# Editing a nanobody against an XRE family transcriptional regulator

The target is an XRE family transcriptional regulator from Eubacteriales, possibly one domain of it: MKESFSKKAVGERLKGFRLSMHMTQKEFAEEMHWDVNTYRKIETGCSLLTSDKAQMLYDKYEIDITYLLTGNKPDFDNHLRQLWLTASRVEKKLILARLISYVEEML

The starting binder was a nanobody (VHH): QVQLAESGGGLVQPGGSLRLSCSASGGYSEILGMGWYRQAPGKQRELVASIGNEDFRGTNYADSVKGRFTISRDNVEKRVYLEMNNLKPEDTAVYYCNAALESSEYWGQGTQVTVSS

Here is the predicted structure of the unmutated complex.
Amino acid sequence: MKESFSKKAVGERLKGFRLSMHMTQKEFAEEMHWDVNTYRKIETGCSLLTSDKAQMLYDKYEIDITYLLTGNKPDFDNHLRQLWLTASRVEKKLILARLISYVEEML
Amino acid sequence: QVQLAESGGGLVQPGGSLRLSCSASGGYSEILGMGWYRQAPGKQRELVASIGNEDFRGTNYADSVKGRFTISRDNVEKRVYLEMNNLKPEDTAVYYCNAALESSEYWGQGTQVTVSS
Repeated sequence: MKESFSKKAVGERLKGFRLSMHMTQKEFAEEMHWDVNTYRKIETGCSLLTSDKAQMLYDKYEIDITYLLTGNKPDFDNHLRQLWLTASRVEKKLILARLISYVEEML
Repeated sequence: QVQLAESGGGLVQPGGSLRLSCSASGGYSEILGMGWYRQAPGKQRELVASIGNEDFRGTNYADSVKGRFTISRDNVEKRVYLEMNNLKPEDTAVYYCNAALESSEYWGQGTQVTVSS
């Protein structure tokens, strides 16, 4: 099974979200009306983030639950893959040249 | 070092609107979340609104501003905005931009918002 679905990976992403909201574990648990010790175990990967708790996070913060639970983002790589697969050889050369130029400008 | 600069504050009548802007420079890609806090004279600084990064997309609002204020983030321009509508005298405060990183945070200098009839 993918490592990104593991309790540890979910907990690390949940920690990232909490930090993005500028909250301690205690503050976050209190905002969610969750037991602090239970929250801490979820964040460290010792306990599962249950579906009801994930729903509560969505209801309160409108976070991307797919990203939280799976690590899957809106797929920039998949969008580029679709462009690449449908592009002509000439278009492929143009896409590559622009990408290289963009990267060189960022260096 | 992340540096933050606020703009858009000012004097407005009750019921009016303002849009605050905060630009971020240095280390933008490492910012986990950005937000707005405010401090009225004699009061503690309080959260107004915060927004997560592109991956999480979550927002958080103080109860007193829900439905009136909207936070948004422009990753191309490296800015966060606070659209404030239906302003009330109790919204009068210095508004500070904040950026949260994994182990650190940065603050702007603040911009005054005054709501007075």

The site comprised a helical stretch of the target from Glu12 to Met21, the following loop at His22 and Met23, and a second patch including Lys60 to Asp64, Tyr67 and Lys73. Numbering runs sequentially along each chain, without an antibody scheme. All structures and binding outcomes here were computed, and none was measured. Each design was compared with the best so far, called the parent sequence.

## 1. Ile51→Ala

Binder Ile51, in CDR2, had no assignable contacts, since the starting nanobody could not be placed reliably. Ile51→Ala was a predicted gain for binding and was kept. The binder now docked, with Ala51 just grazing target Ser20 and Met21. Such faint contact suggests an indirect effect, perhaps on how CDR2 sat.

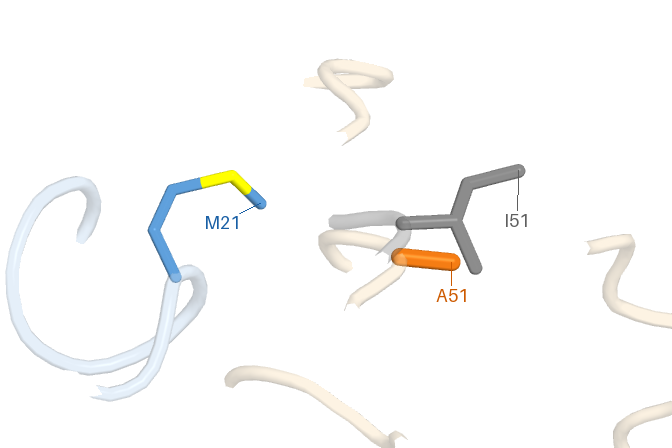
Ile51→Ala beside target Met21, with the old side chain gray, the new one orange and target residues blue. Throughout, dashed lines are the polar contacts of just the one model drawn; the description keeps to bonds found in a majority of the models.

## 2. Phe56→Tyr

Binder Phe56, in CDR2, lay against target Arg13, Gly16, Phe17 and Tyr67, and formed a backbone-to-backbone hydrogen bond with target Asp64. Swapping in tyrosine was predicted to leave an equally good binder, so the parent sequence stayed. Tyr56 preserved all these contacts, though others shifted around target Ser20 to His22. The shared aromatic ring probably did the work.

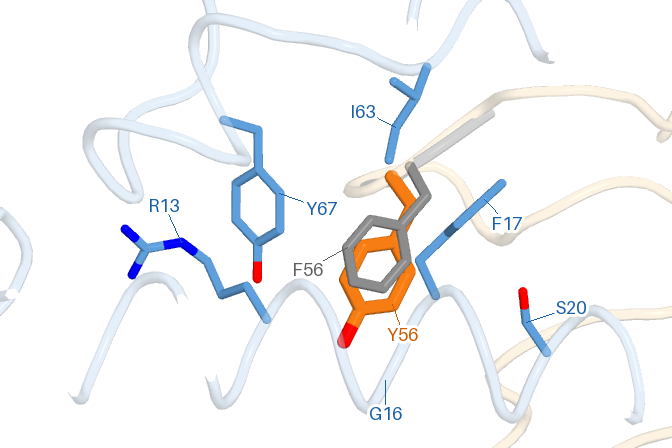
Phe56→Tyr among target Arg13, Gly16, Phe17 and Tyr67.

## 3. Gly33→Asn/Phe56→Tyr/Asn98→Gln

In the binder, CDR1's Gly33 brushed target Ser20 and His22, Phe56 occupied its patch around target Phe17, and CDR3's Asn98 hydrogen-bonded to target His22. Following these edits, the modelled complex was far less stable, and they were dropped. No reliable docking remained. Tyr56 had been tolerated alone, so suspicion fell on added bulk at 33 or 98, without distinguishing them.

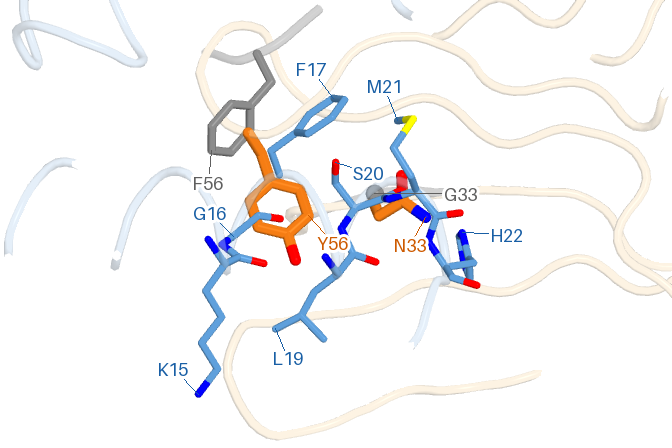
Phe56→Tyr and Gly33→Asn, overlaid on the parent's pose near target Phe17, Ser20 and His22.

## 4. Gly52→Tyr

Binder Gly52, in CDR2, made only glancing contact with target Ser20 and Met21. The model suggested that Gly52→Tyr left affinity far lower than before, and it was discarded. The binder lost its defined position, plausibly because a large ring could not fit where the backbone approached the target helix.

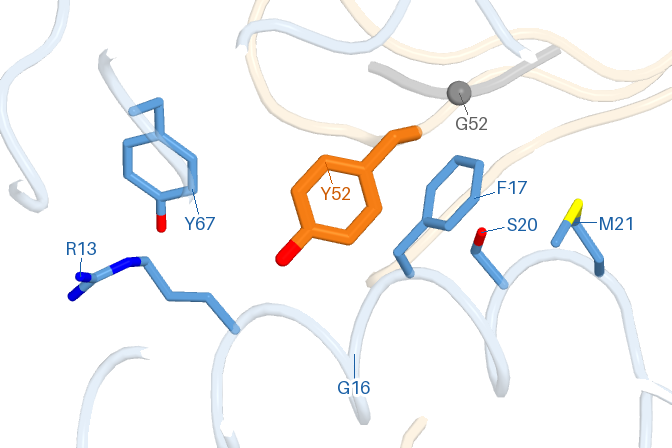
Gly52→Tyr near target Phe17, Ser20 and Met21.

## 5. Ala100→Val

Binder Ala100, in CDR3, rested against target His22. The Ala100→Val variant was predicted to bind worse and was set aside. Its placement became uncertain, hinting that the space beside that histidine suited a methyl group better than a branched side chain.

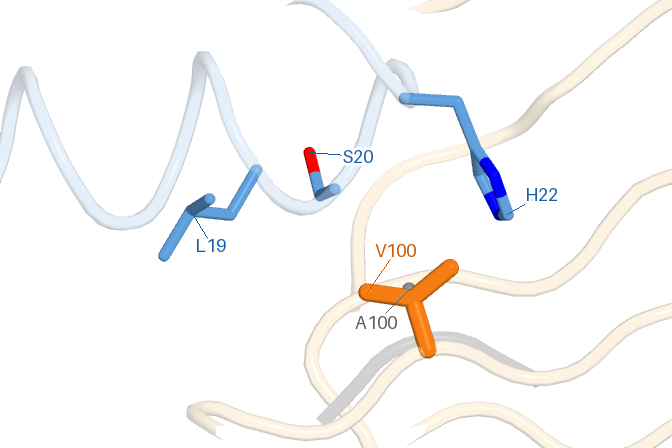
Ala100→Val near target Leu19, Ser20 and His22.

## 6. Phe56→Ala

Binder Phe56 spread its ring across target Arg13, Gly16, Phe17 and Tyr67. Variant Phe56→Ala behaved in the model as a severely compromised binder and was not kept. No dependable complex emerged. Alanine could still offer a backbone hydrogen bond, so the missing ring was the likely cause.

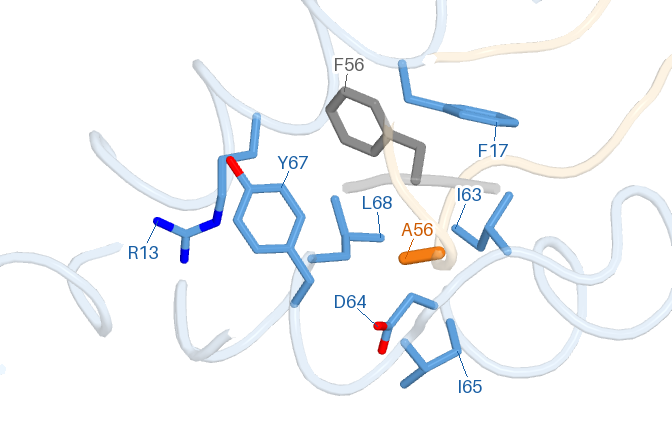
Phe56→Ala, overlaid on the parent's pose near target Arg13, Phe17, Asp64 and Tyr67.

## 7. Gly52→Thr

Binder Gly52 sat at the edge of contact with target Ser20 and Met21. Gly52→Thr was a large predicted loss for binding and was rejected. Docking again became unreliable. Threonine is much smaller than tyrosine, so the position apparently had very little room or needed glycine's backbone flexibility.

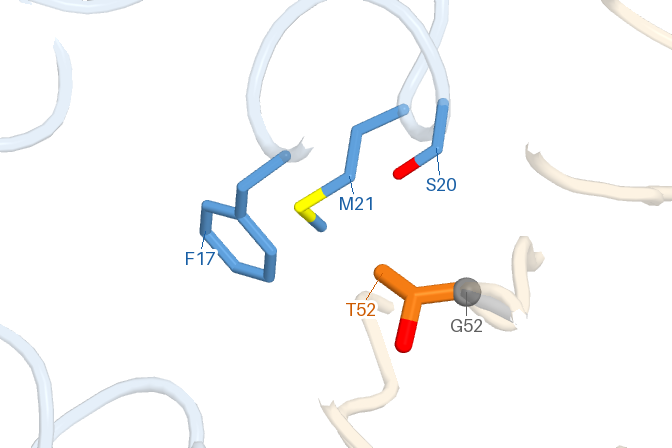
Gly52→Thr near target Phe17, Ser20 and Met21.

## 8. Phe56→His

Binder Phe56 met both rings of target Phe17 and Tyr67, along with target Arg13 and Gly16. Swapping in histidine was predicted to leave a much weaker binder, and the parent sequence stood. The variant found no settled orientation. Histidine's smaller, more polar ring probably covered this patch poorly.

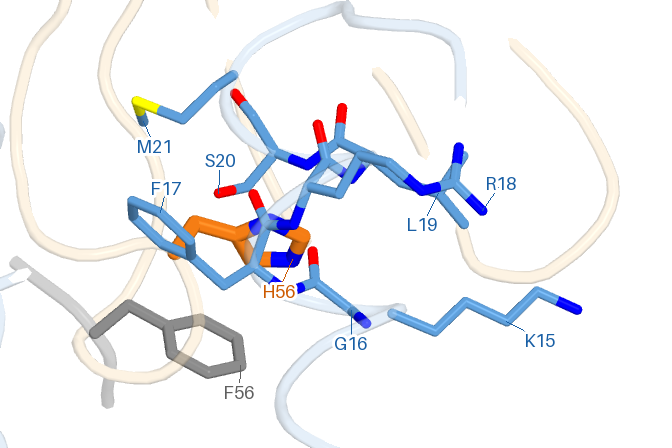
Phe56→His, overlaid on the parent's pose near target Gly16, Phe17 and Ser20.

## 9. Glu102→Met

Binder Glu102, in CDR3, only skimmed target Leu19. Following Glu102→Met, the modelled complex was more stable, and this became the parent sequence. Met102 leaned against target Lys15, while binder Ser50 moved its hydrogen bond from the backbone of target Met21 to that of Ser20. Methionine may have suited the lysine's hydrocarbon stem, and removing a negative charge near target Glu12 may also have helped.

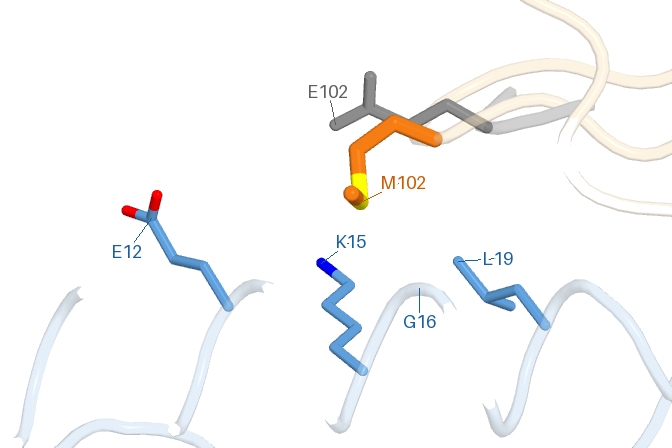
Glu102→Met near target Glu12, Lys15 and Leu19.

## 10. Gly52→Ala

In the new parent sequence, binder Gly52 lightly touched target Ser20. The model suggested that Gly52→Ala left affinity lower than before, so glycine stayed. Ala52 reached target Phe17, and the binder gained contacts with target Ile63 and Asp64. However, binder Ser50 lost its hydrogen bonds to target Ser20 and His22, and binder Leu47 left His22. Even a methyl group seemed to displace the loop, consistent with the heavier penalties for larger residues.

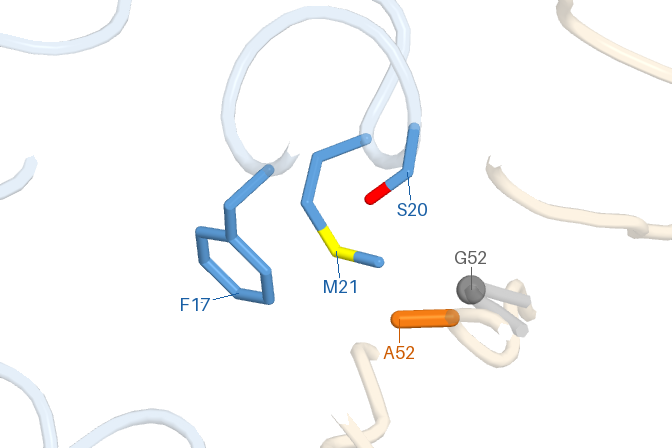
Gly52→Ala near target Phe17, Ser20 and Met21.

## 11. Arg57→Asp

Binder Arg57, in CDR2, had no persistent contact with the target. The Arg57→Asp variant was predicted to bind about as well and was not adopted. Asp57 also found no partner, which probably explained why reversing the charge mattered so little.

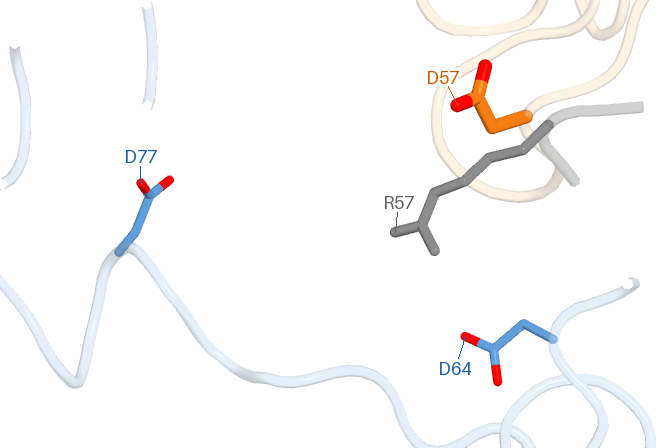
Arg57→Asp with target Asp64 and Asp77.

## 12. Ala51→Ile/Asp55→Ile/Met102→Leu

Binder Ala51 grazed target Ser20, and binder Met102 touched target Lys15. CDR2's Asp55 lay against target Tyr67 and formed a salt bridge with target Lys73. The triple variant behaved in the model as a compromised binder and was dropped.

Ile51 still only grazed Ser20. Ile55 contacted target Tyr67 and Pro74 without the salt bridge, and Leu102 met target Glu12 and Lys15. Binder Ser50 traded its hydrogen bonds with target Ser20 and His22 for one to the Met21 backbone. Undoing the first design's edit may have hurt, but no single cause was isolated.

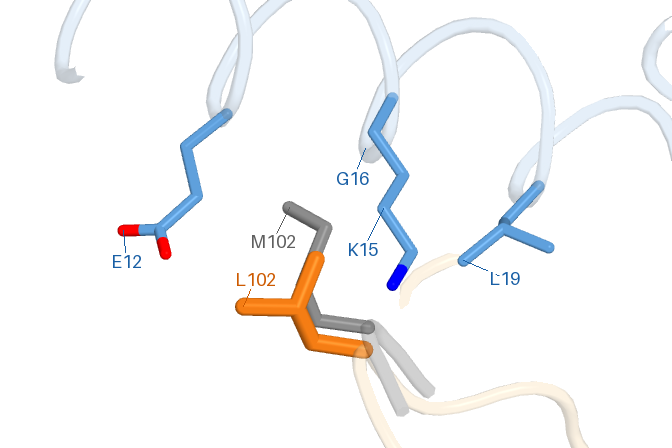
Met102→Leu near target Glu12, Lys15 and Leu19, with the old binder overlaid on the new pose.

## 13. Gly35→Glu

Binder Gly35, in CDR1, was just within reach of target His22. Gly35→Glu was a large predicted loss for binding and was discarded. The binder could no longer be placed with confidence. A carboxylate may have been costly to bury against the nearby target backbone, whose carbonyl oxygens it could not hydrogen-bond to.

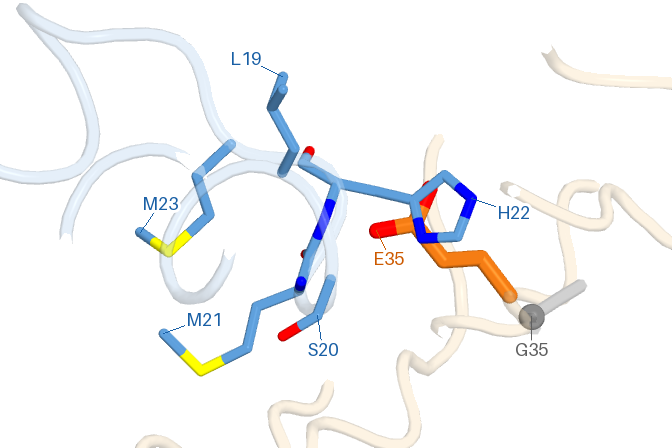
Gly35→Glu, overlaid on the parent's pose near target Ser20, Met21 and His22.

## 14. Glu105→Asp

Binder Glu105, in CDR3, held no lasting contact with the target. Swapping in aspartate was predicted to leave an equally good binder, and the parent sequence was retained. Asp105 likewise stayed clear, so shortening this side chain apparently disturbed nothing in this pose.

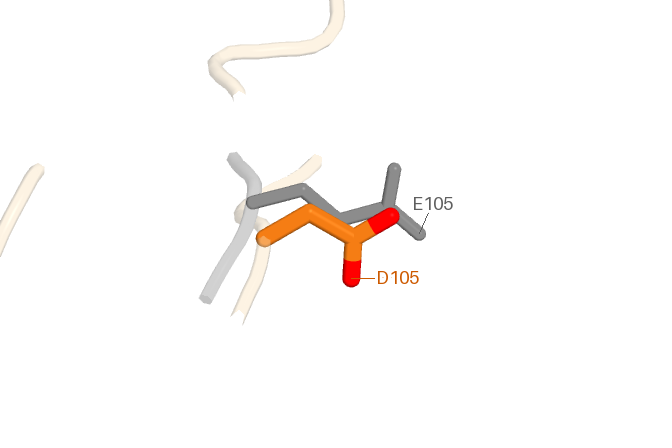
Glu105→Asp, with no target residue close enough to draw.

## 15. Phe56→His

Binder Phe56 still lay against target Arg13, Gly16, Phe17 and Tyr67, now in the parent sequence carrying Met102. Following Phe56→His, the modelled complex was far less stable, and the edit was again rejected. Docking failed to settle, reinforcing the inference that this patch needed a larger, less polar ring.

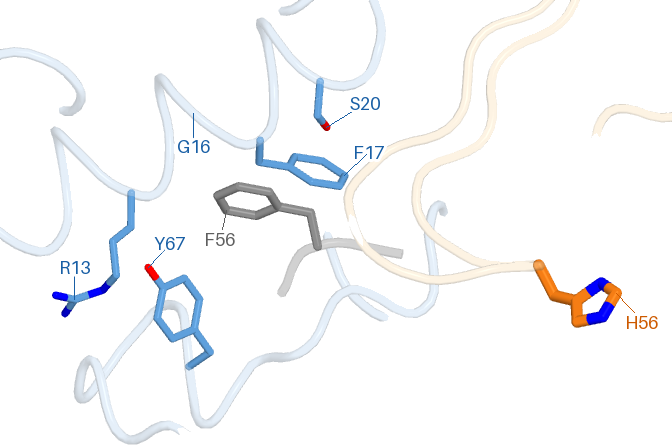
Phe56→His, overlaid on the parent's pose among target Arg13, Gly16, Phe17 and Tyr67.

## 16. Gly35→Gln/Asp55→Asn/Phe56→Tyr

Binder Gly35 brushed target His22, binder Asp55 contacted target Tyr67 and paired with Lys73, and binder Phe56 covered its usual patch. The model suggested that these edits left affinity far higher than before, and all three were carried forward.

The pose shifted. Gln35 hydrogen-bonded to the backbone of target Ser20 and lay against His22. Asn55 kept its contact with target Tyr67 but lost the salt bridge. Tyr56 retained the ring contacts and hydrogen-bonded to the backbones of target Arg13 and Asp64. Binder Tyr37 gained a hydrogen bond to target His22, while binder Thr59 and Asn60 engaged target Tyr61. Binder Ser50 gave up its hydrogen bonds, and binder Leu47 left His22.

Glutamine's neutral amide can donate a hydrogen bond where glutamate cannot, which may explain their contrast. Still, Tyr56 alone had made little predicted difference earlier and the other edits were never isolated, so the credit belonged to the combination.

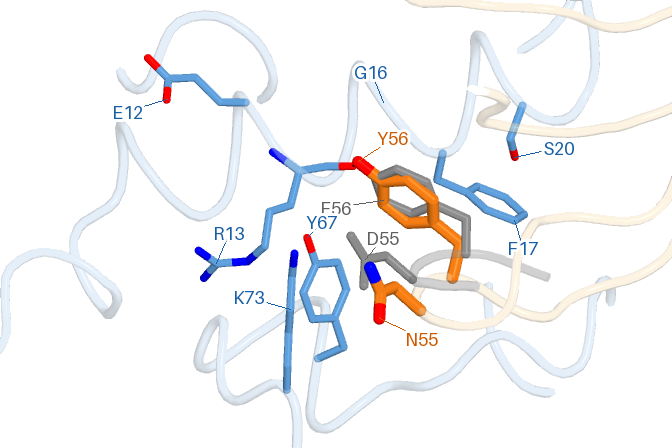
Phe56→Tyr and Asp55→Asn near target Arg13, Phe17, Tyr67 and Lys73.

## 17. Gln35→Tyr

Binder Gln35 bonded to the backbone of target Ser20 and nestled against His22. The Gln35→Tyr variant was predicted to bind far worse, so glutamine stayed. No trustworthy placement remained. A rigid ring was probably too bulky for a space that had accepted glycine and a flexible amide.

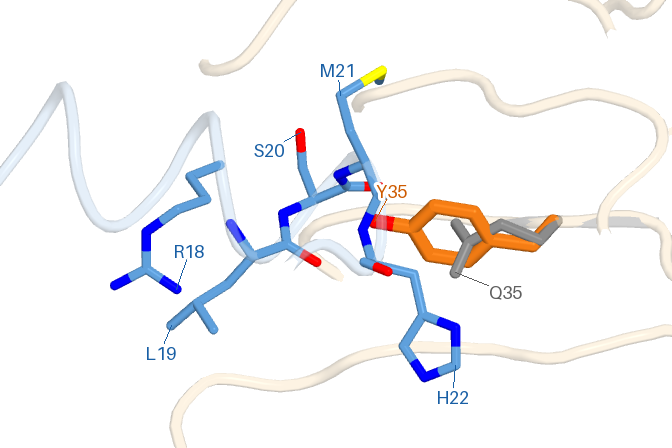
Gln35→Tyr, overlaid on the parent's pose near target Ser20, Met21 and His22.

## 18. Met102→Tyr

In the shifted pose, binder Met102 only skimmed target Leu19. Variant Met102→Tyr behaved in the model as a binder equivalent to the parent sequence and was not adopted. Tyr102 hydrogen-bonded to target Glu12 and Lys15 and lay along Lys15 and Leu19. These extra contacts brought no clear benefit, perhaps because exposed hydrogen bonds compete with water.

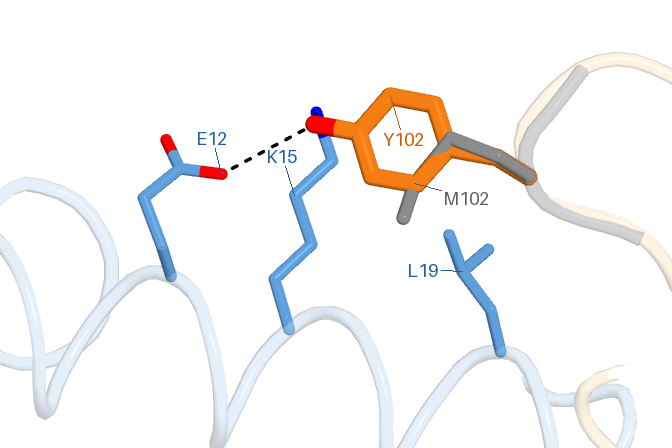
Met102→Tyr near target Glu12, Lys15 and Leu19.

## The final sequence and what the target wants

The best overall was design 16: QVQLAESGGGLVQPGGSLRLSCSASGGYSEILGMQWYRQAPGKQRELVASAGNENYRGTNYADSVKGRFTISRDNVEKRVYLEMNNLKPEDTAVYYCNAALMSSEYWGQGTQVTVSS

It carried Gly35→Gln/Ile51→Ala/Asp55→Asn/Phe56→Tyr/Glu102→Met and was predicted to bind far better than the start, although its modelled interface was only moderately confident.

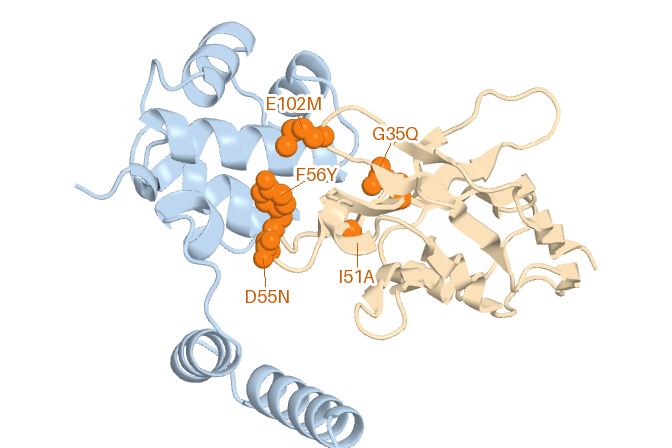
The final complex, with the target pale blue, the binder pale orange and side chains that differ from the start as orange spheres.

The predictions favored two anchors. One was phenylalanine or tyrosine at binder position 56, covering target Arg13, Gly16, Phe17 and Tyr67. The other surrounded target Ser20 and His22, where binder Gln35 supplied a neutral hydrogen-bond donor and binder Tyr37, Glu105 and Trp107 also met the histidine in the final pose. Binder Asn55 and Arg57 to Asn60 lay along the second patch, with Thr59 pairing backbone to backbone with target Tyr61.

Elsewhere in the binder, the predictions favored staying small, with alanine at 51 and 100 and glycine at 52, and preferred uncharged methionine or tyrosine at 102. They argued against any side chain at 52, alanine or histidine at 56, glutamate or tyrosine at 35, valine at 100, and enlarging 33 and 98 together.